The target is the putative N-acetyltransferase YsnE from Bacillales.

Target sequence: MQIKIDKIEEQVVIDFLKDHMYQLSLESPPESNHYLGIDELKREDVTFWTAWEDGELLGCGAIKEIEAGHGEVKSMRTSSKHLRKGVGKQILLRIIESAKLRGYHRISLETGSLQAFIPAQKLYESCGFTYCAPFADYQEDPNCVFMTLLLEENSEK

Starting minibinder: QKRRFYFFSVEVDGEEWDLFLRKVEKGVYILQFFNSEGNIIAALKLRFGEGVEILSLKSAKPLTAEEIKEVFEALEKALPRLKKFVEENR

A model of the two together, with the target as the first chain:
Amino acid sequence: MQIKIDKIEEQVVIDFLKDHMYQLSLESPPESNHYLGIDELKREDVTFWTAWEDGELLGCGAIKEIEAGHGEVKSMRTSSKHLRKGVGKQILLRIIESAKLRGYHRISLETGSLQAFIPAQKLYESCGFTYCAPFADYQEDPNCVFMTLLLEENSEK
Amino acid sequence: QKRRFYFFSVEVDGEEWDLFLRKVEKGVYILQFFNSEGNIIAALKLRFGEGVEILSLKSAKPLTAEEIKEVFEALEKALPRLKKFVEENR
């Protein structure tokens, strides 16, 4: 499995993202849907990764700085053909490593509250995320849960 | 509008590396390096003044001499664009 920075230029990546956005629109009201569009994923405050094996796209994920030193994990998706291969966790670990090295002190995320999203919530917990109140401009929403991870590995001496 | 981020690519030994520049405070930035395989190689903390000072280097794992050489080659190629970006967004 190779995880790389992706410029969103290949049609397979574009189609994967469009399918993800479409599926999210079926599962929640528009006001509860906070996905980034493709143009937003290409912005300079966003870093986007794709995971590949044998020429096949396995999944993706991104991080966006939402305020100084605070990143938001966005656009996490695993291909339905490649479930249970640890793809989501591997992408998330790469995002966490990048966030630490670039000097973020915190990363947070929003995900669904319904049963279909419990596997995603468990993935995030396995990487040290804990539940939190809405962050940044998010508001309380029964369709959403919010999670956060503190990155301050204090080596202050 | 002042930009706080600059995401661009340079070529190292015929391969494309991605560089992410992030403002920390006035004149101080973090530059993160991703190699052509998408690996996070290192991050440099830089101060931009009359020249460019490297305040620190961090990596998740030990770097080989070859990786250190490649990071500094990428930095050297990026410096003109970094200096221009910092000046334009002072």

Every structure, gain, loss and unchanged result below is computed rather than measured.

Step 1. The starting design is the first template, and its Glu16 forms a salt bridge with target Lys7. What does Glu16Asp do?

Prediction: The variant scores below the template and has no reliably modelled binding mode. Aspartate keeps the charge but is one methylene shorter, so reach probably matters here.

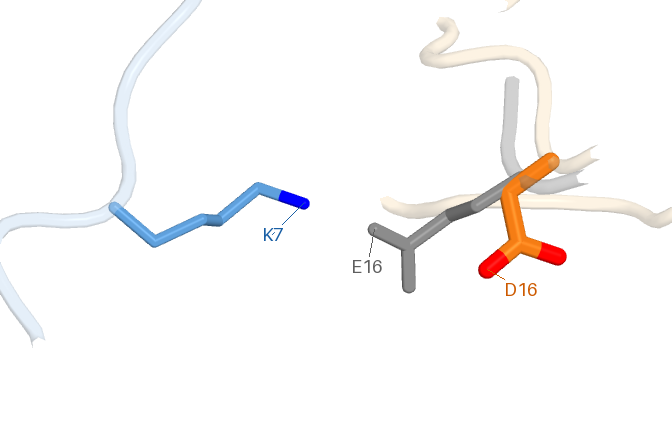
Glu16Asp beside target Lys7, with the old side chain gray, the new one orange and the target blue. Here and below, any dashes link polar atoms that lie close in one sampled model; the description keeps to bonds found in a majority of the models.

Step 2. Binder Arg22 pairs with target Glu65, hydrogen-bonds to the Arg102 backbone and rests against Tyr104, while binder Ser59 grazes target Leu101. How does Arg22Gln + Ser59Val fare?

Prediction: The pair is predicted to be strongly deleterious, leaving the binder's placement uncertain. Losing arginine's charge and reach is a plausible cause, but neither mutation is tested alone.

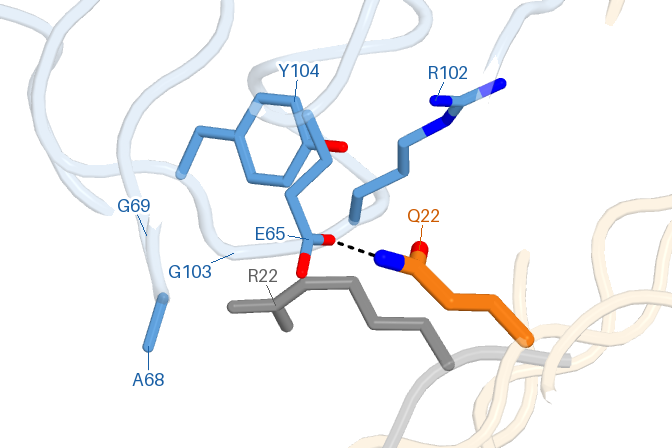
Arg22Gln among target Glu65, Arg102 and Tyr104.

Step 3. Asn39, in a binder loop, makes marginal contact with target Arg94. What follows from Asn39Asp?

Prediction: It is predicted to be beneficial and joins the template. Asp39 still only brushes Arg94, while binder Arg22 gains packing against target Arg102. Attraction between the new acid and Arg94 may help even without a salt bridge.

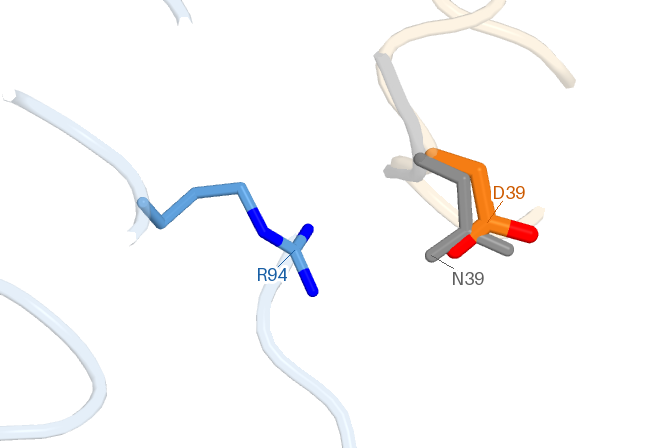
Asn39Asp beside target Arg94.

Step 4. Tyr6, on the binder's first strand, scarcely meets target Glu44. What is the effect of Tyr6Lys?

Prediction: The variant scores far below the template, and no convincing complex emerges. So faint a contact does not explain the loss.

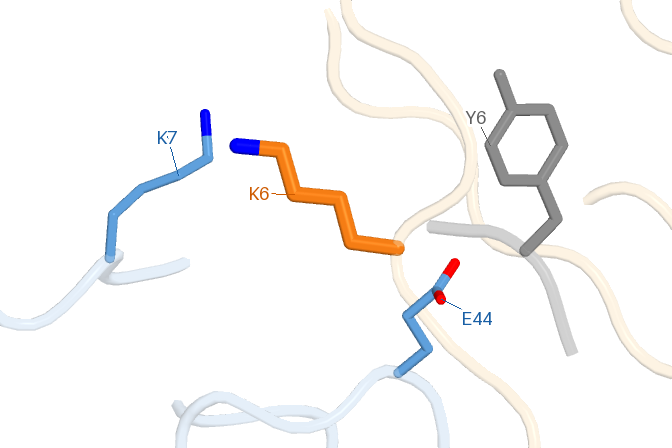
Tyr6Lys laid onto the template's pose, near target Lys7 and Glu44.

Step 5. Ile30, on the binder's third strand, lies against target Arg102. How does Ile30Asn compare?

Prediction: It is predicted to bind more weakly. Asn30 keeps that contact and hydrogen-bonds to the backbone of target Leu101. Binder Asp39 gains a salt bridge to target Arg94, but binder Arg22 loses its packing against Arg102. The new bonds may not repay the cost of stripping water from an amide.

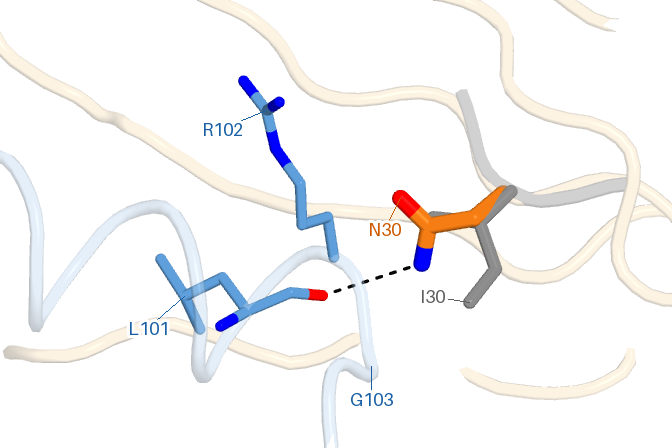
Ile30Asn near target Leu101, Arg102 and Gly103.

Step 6. Binder Phe5, on the first strand, covers target Glu44, Asp45 and Glu65. Binder Phe34, on the third, sits against target Ile5 and Trp49. What does Phe5Met + Phe34Glu do?

Prediction: Binding is much less likely, by the model, and no dependable arrangement is found. Two aromatic rings disappear at once, so either loss could be responsible.

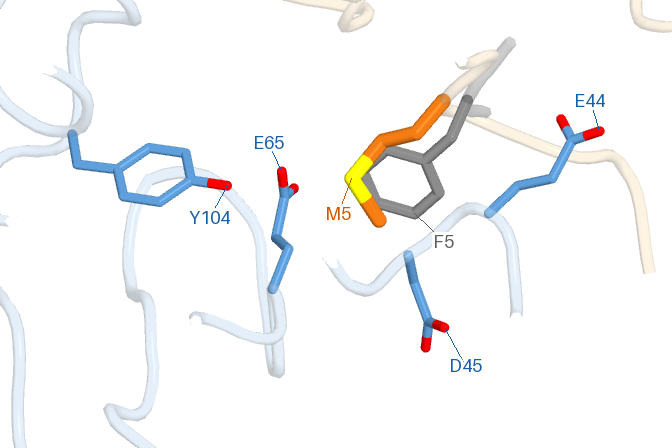
Phe5Met among target Glu44, Asp45, Glu65 and Tyr104.

Step 7. Binder Tyr6 skims target Glu44, and binder Ile30 leans on target Arg102. What about Tyr6Leu + Ile30Asn?

Prediction: The pair scores far below the template. Leu6 makes no lasting target contact, while Asn30 and Asp39 form the same bonds as in step 5. Ile30Asn alone costs less, suggesting that Tyr6Leu adds harm, though the contacts do not show how.

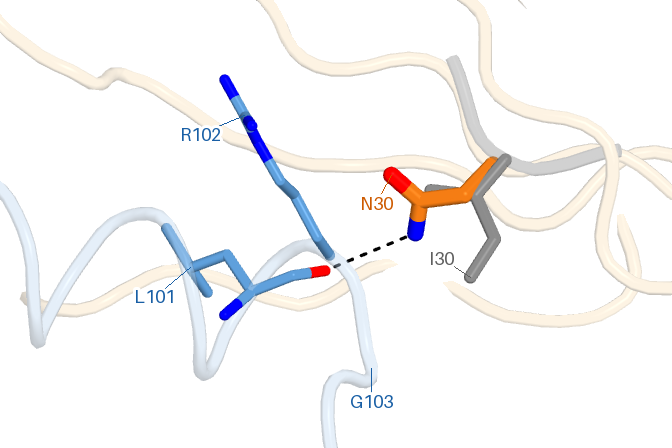
Ile30Asn beside target Leu101, Arg102 and Gly103.

Step 8. Binder Phe5 lies across target Glu44, Asp45 and Glu65. What happens with Phe5Tyr?

Prediction: It is predicted to diminish binding sharply, with no trustworthy placement. The added hydroxyl may crowd this acidic patch or be buried without a well-aligned partner.

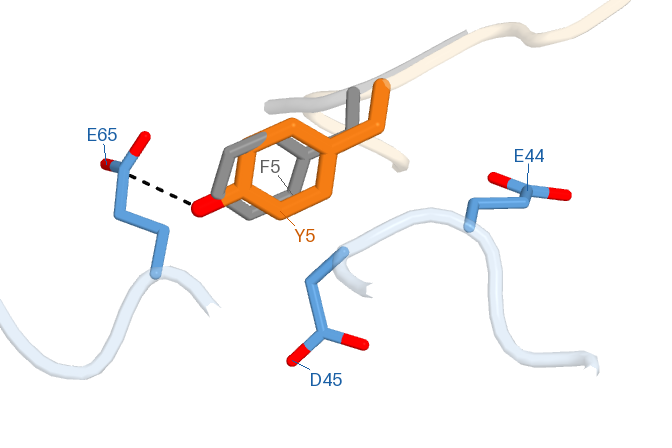
Phe5Tyr against target Glu44, Asp45 and Glu65.

Step 9. Binder Phe34 contacts target Ile5 and Trp49. What does Phe34Glu do alone?

Prediction: It is predicted to be strongly deleterious, and the complex is poorly defined. A carboxylate probably suits these hydrophobic partners badly. This could account for step 6, leaving the effect of Phe5Met unknown.

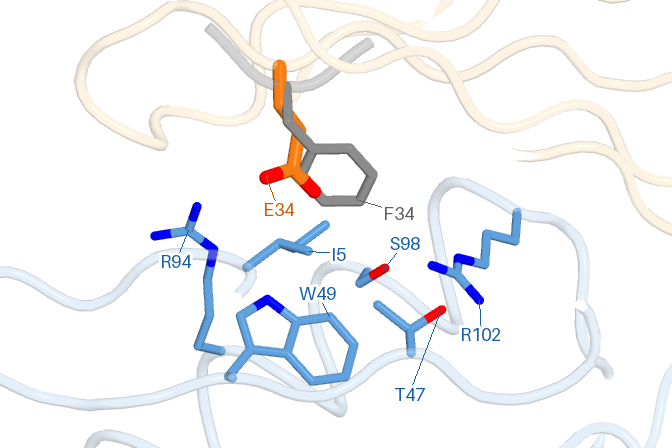
Phe34Glu among target residues including Ile5, Trp49 and Ser98.

Step 10. Asp18, on the binder's second strand, forms a salt bridge with target Lys7. How does Asp18Val fare?

Prediction: The variant scores far below the template and cannot be placed with confidence. Valine removes a negative charge near the lysine, which may explain the drop.

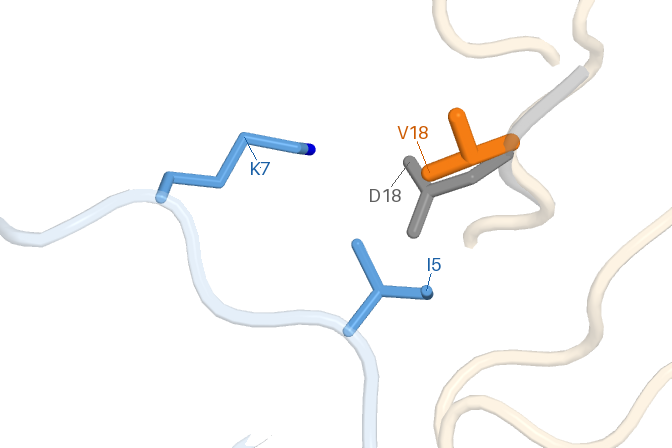
Asp18Val laid onto the template's pose, near target Ile5 and Lys7.

Step 11. Binder Phe20 and Ile30, on the second and third strands, both press against target Arg102. What comes of Phe20Asp + Ile30Tyr?

Prediction: Much weaker binding is predicted, with no clear binding mode. A partly buried acid or an oversized ring could be responsible; their effects cannot be separated.

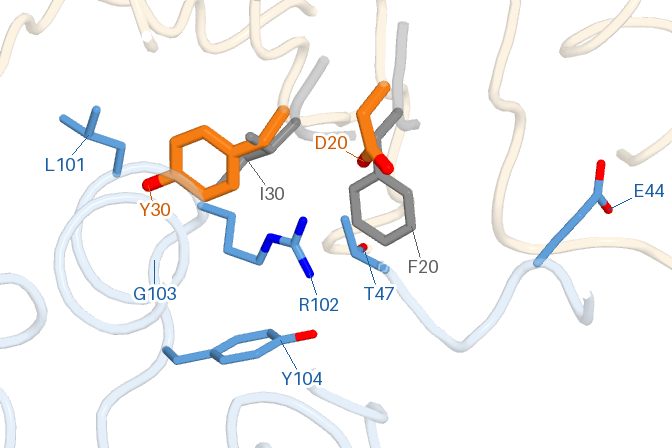
Phe20Asp + Ile30Tyr near target Thr47, Leu101, Arg102 and Tyr104.

Step 12. Ala60, in a binder loop, rests against target Glu97. What does Ala60Ser do?

Prediction: It is predicted to boost binding greatly and is carried into the template. Ser60 preserves the packing and adds a hydrogen bond to Glu97. Its small hydroxyl probably supplies a donor just where the carboxylate can accept one.

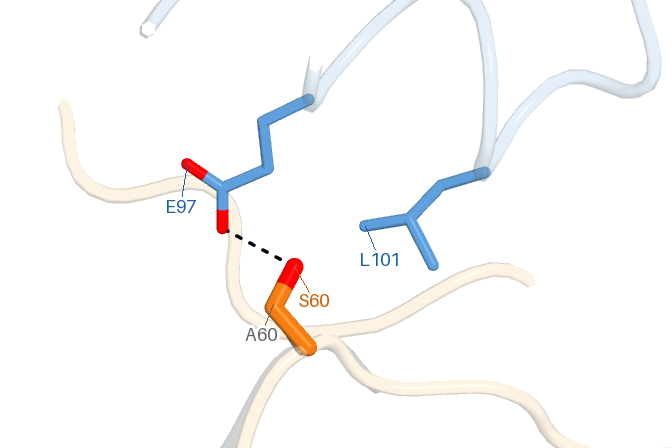
Ala60Ser beside target Glu97 and Leu101.

Step 13. In the template, first-strand Phe7 contacts target Ile5, Glu44 and Thr47, while binder Phe20 meets target Arg102. How does Phe7Gln + Phe20Ile compare?

Prediction: The variant scores above the template and replaces it. Gln7 stays against target Glu44 and hydrogen-bonds to the backbones of Glu44 and Val46, while binder Ile20 settles on target Thr47. Binder Gln32 shifts its packing from target Ser98 to Arg102, and binder Asp39 gains a salt bridge to target Arg94. The amide may satisfy exposed backbone groups while isoleucine takes over covering Thr47, but the credit belongs to the pair.

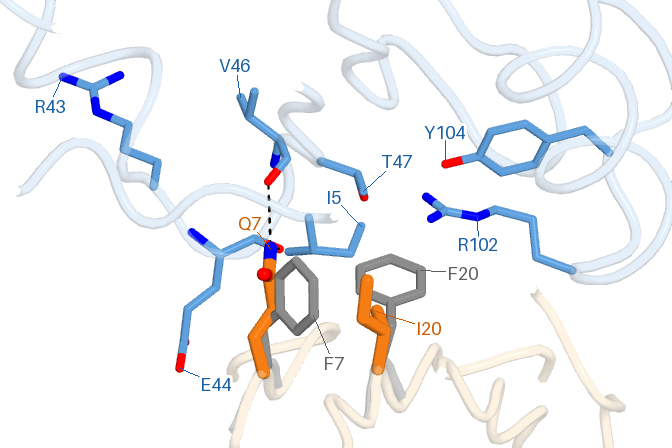
Phe7Gln + Phe20Ile among target Glu44, Val46, Thr47 and Arg102.

Step 14. Binder Phe34 still sits against target Ile5 and Trp49. What follows from Phe34Trp?

Prediction: By the model, the variant is far less likely to bind, and its position is unresolved. Tryptophan's double ring is probably too large for this space.

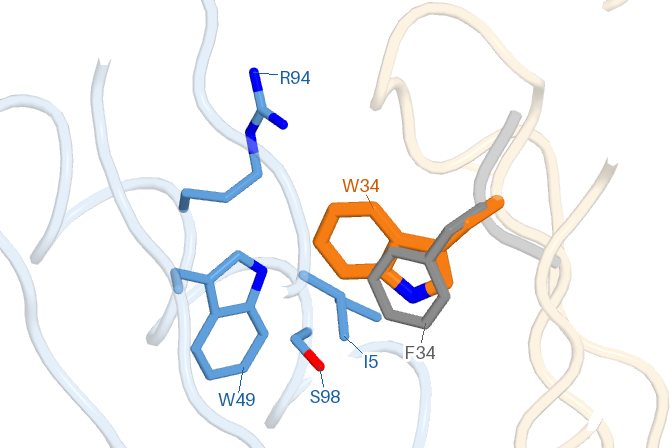
Phe34Trp near target Ile5, Trp49, Arg94 and Ser98.

Step 15. Binder Tyr6 brushes target Glu44, and binder Phe34 meets target Ile5 and Trp49. What does Tyr6Lys + Phe34Tyr do?

Prediction: The pair is predicted to be roughly neutral, so the template stays. Lys6 remains marginal, while Tyr34 keeps both ring contacts and hydrogen-bonds to target Ser98. Binder Ile40 loses its packing against target Arg94. Given step 4, either Tyr34 may offset a cost of Lys6, or the newer template may tolerate lysine better.

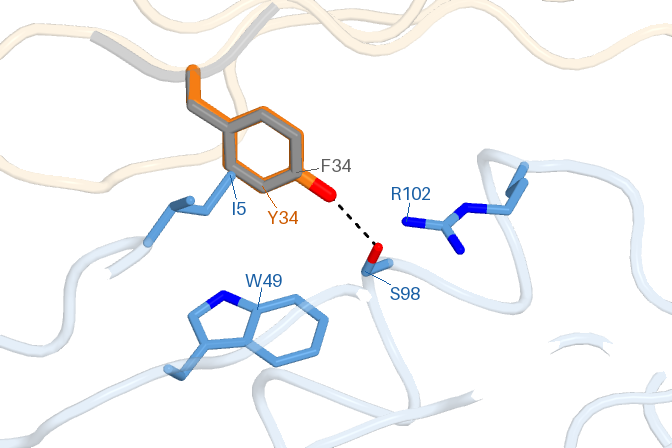
Phe34Tyr among target Ile5, Trp49, Ser98 and Arg102.

Step 16. Gln32, on the binder's third strand, hydrogen-bonds to target Ser98, through both backbone and side chain, and to Arg102, which it also lies against. What is the effect of Gln32Tyr?

Prediction: It scores far below the template, without a credible complex. A bulky, rigid phenol probably cannot reproduce the amide's network of bonds.

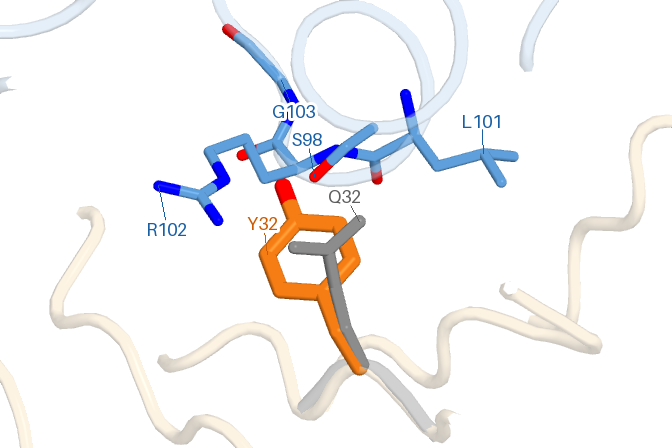
Gln32Tyr laid onto the template's pose, near target Ser98, Leu101 and Arg102.

The best design overall carries Phe7Gln + Phe20Ile + Asn39Asp + Ala60Ser. It scores far above the starting design, and its interface is modelled with confidence.

Final sequence: QKRRFYQFSVEVDGEEWDLILRKVEKGVYILQFFNSEGDIIAALKLRFGEGVEILSLKSSKPLTAEEIKEVFEALEKALPRLKKFVEENR

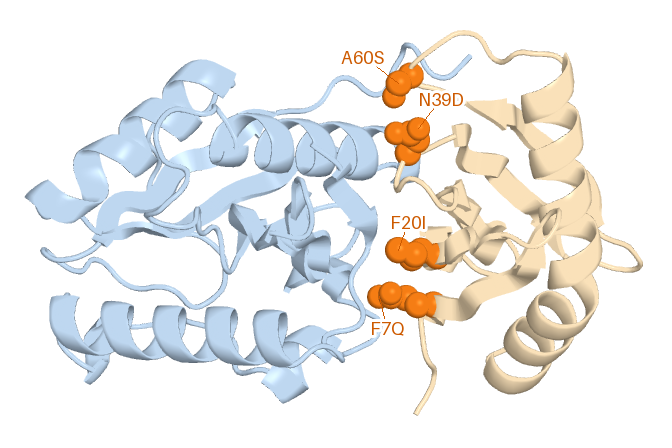
The final complex, with the target pale blue, the binder pale orange and the mutated side chains as orange spheres.

The predictions favor a binder with closely fitted aromatic rings: Phe5 over target Glu44, Asp45 and Glu65, and Phe34 against target Ile5 and Trp49, where tyrosine may also serve. They favor complementary charges too, with binder Glu16 and Asp18 near target Lys7, binder Asp39 by target Arg94 and probably binder Arg22 by target Glu65.

Along the target helix spanning Arg94 to Arg102, the preferred binder residues are nonpolar Ile30, an amide at Gln32 and a small hydrogen-bond donor at Ser60. Binder Gln7 and Ile20 are favored together, bonding to the target's backbone and covering its Thr47.

The predictions argue against tyrosine at binder positions 5 and 32, glutamate or tryptophan at 34, a shorter acid at 16, valine at 18 and asparagine at 30. They also counsel care in replacing binder Tyr6, however little it touches the target.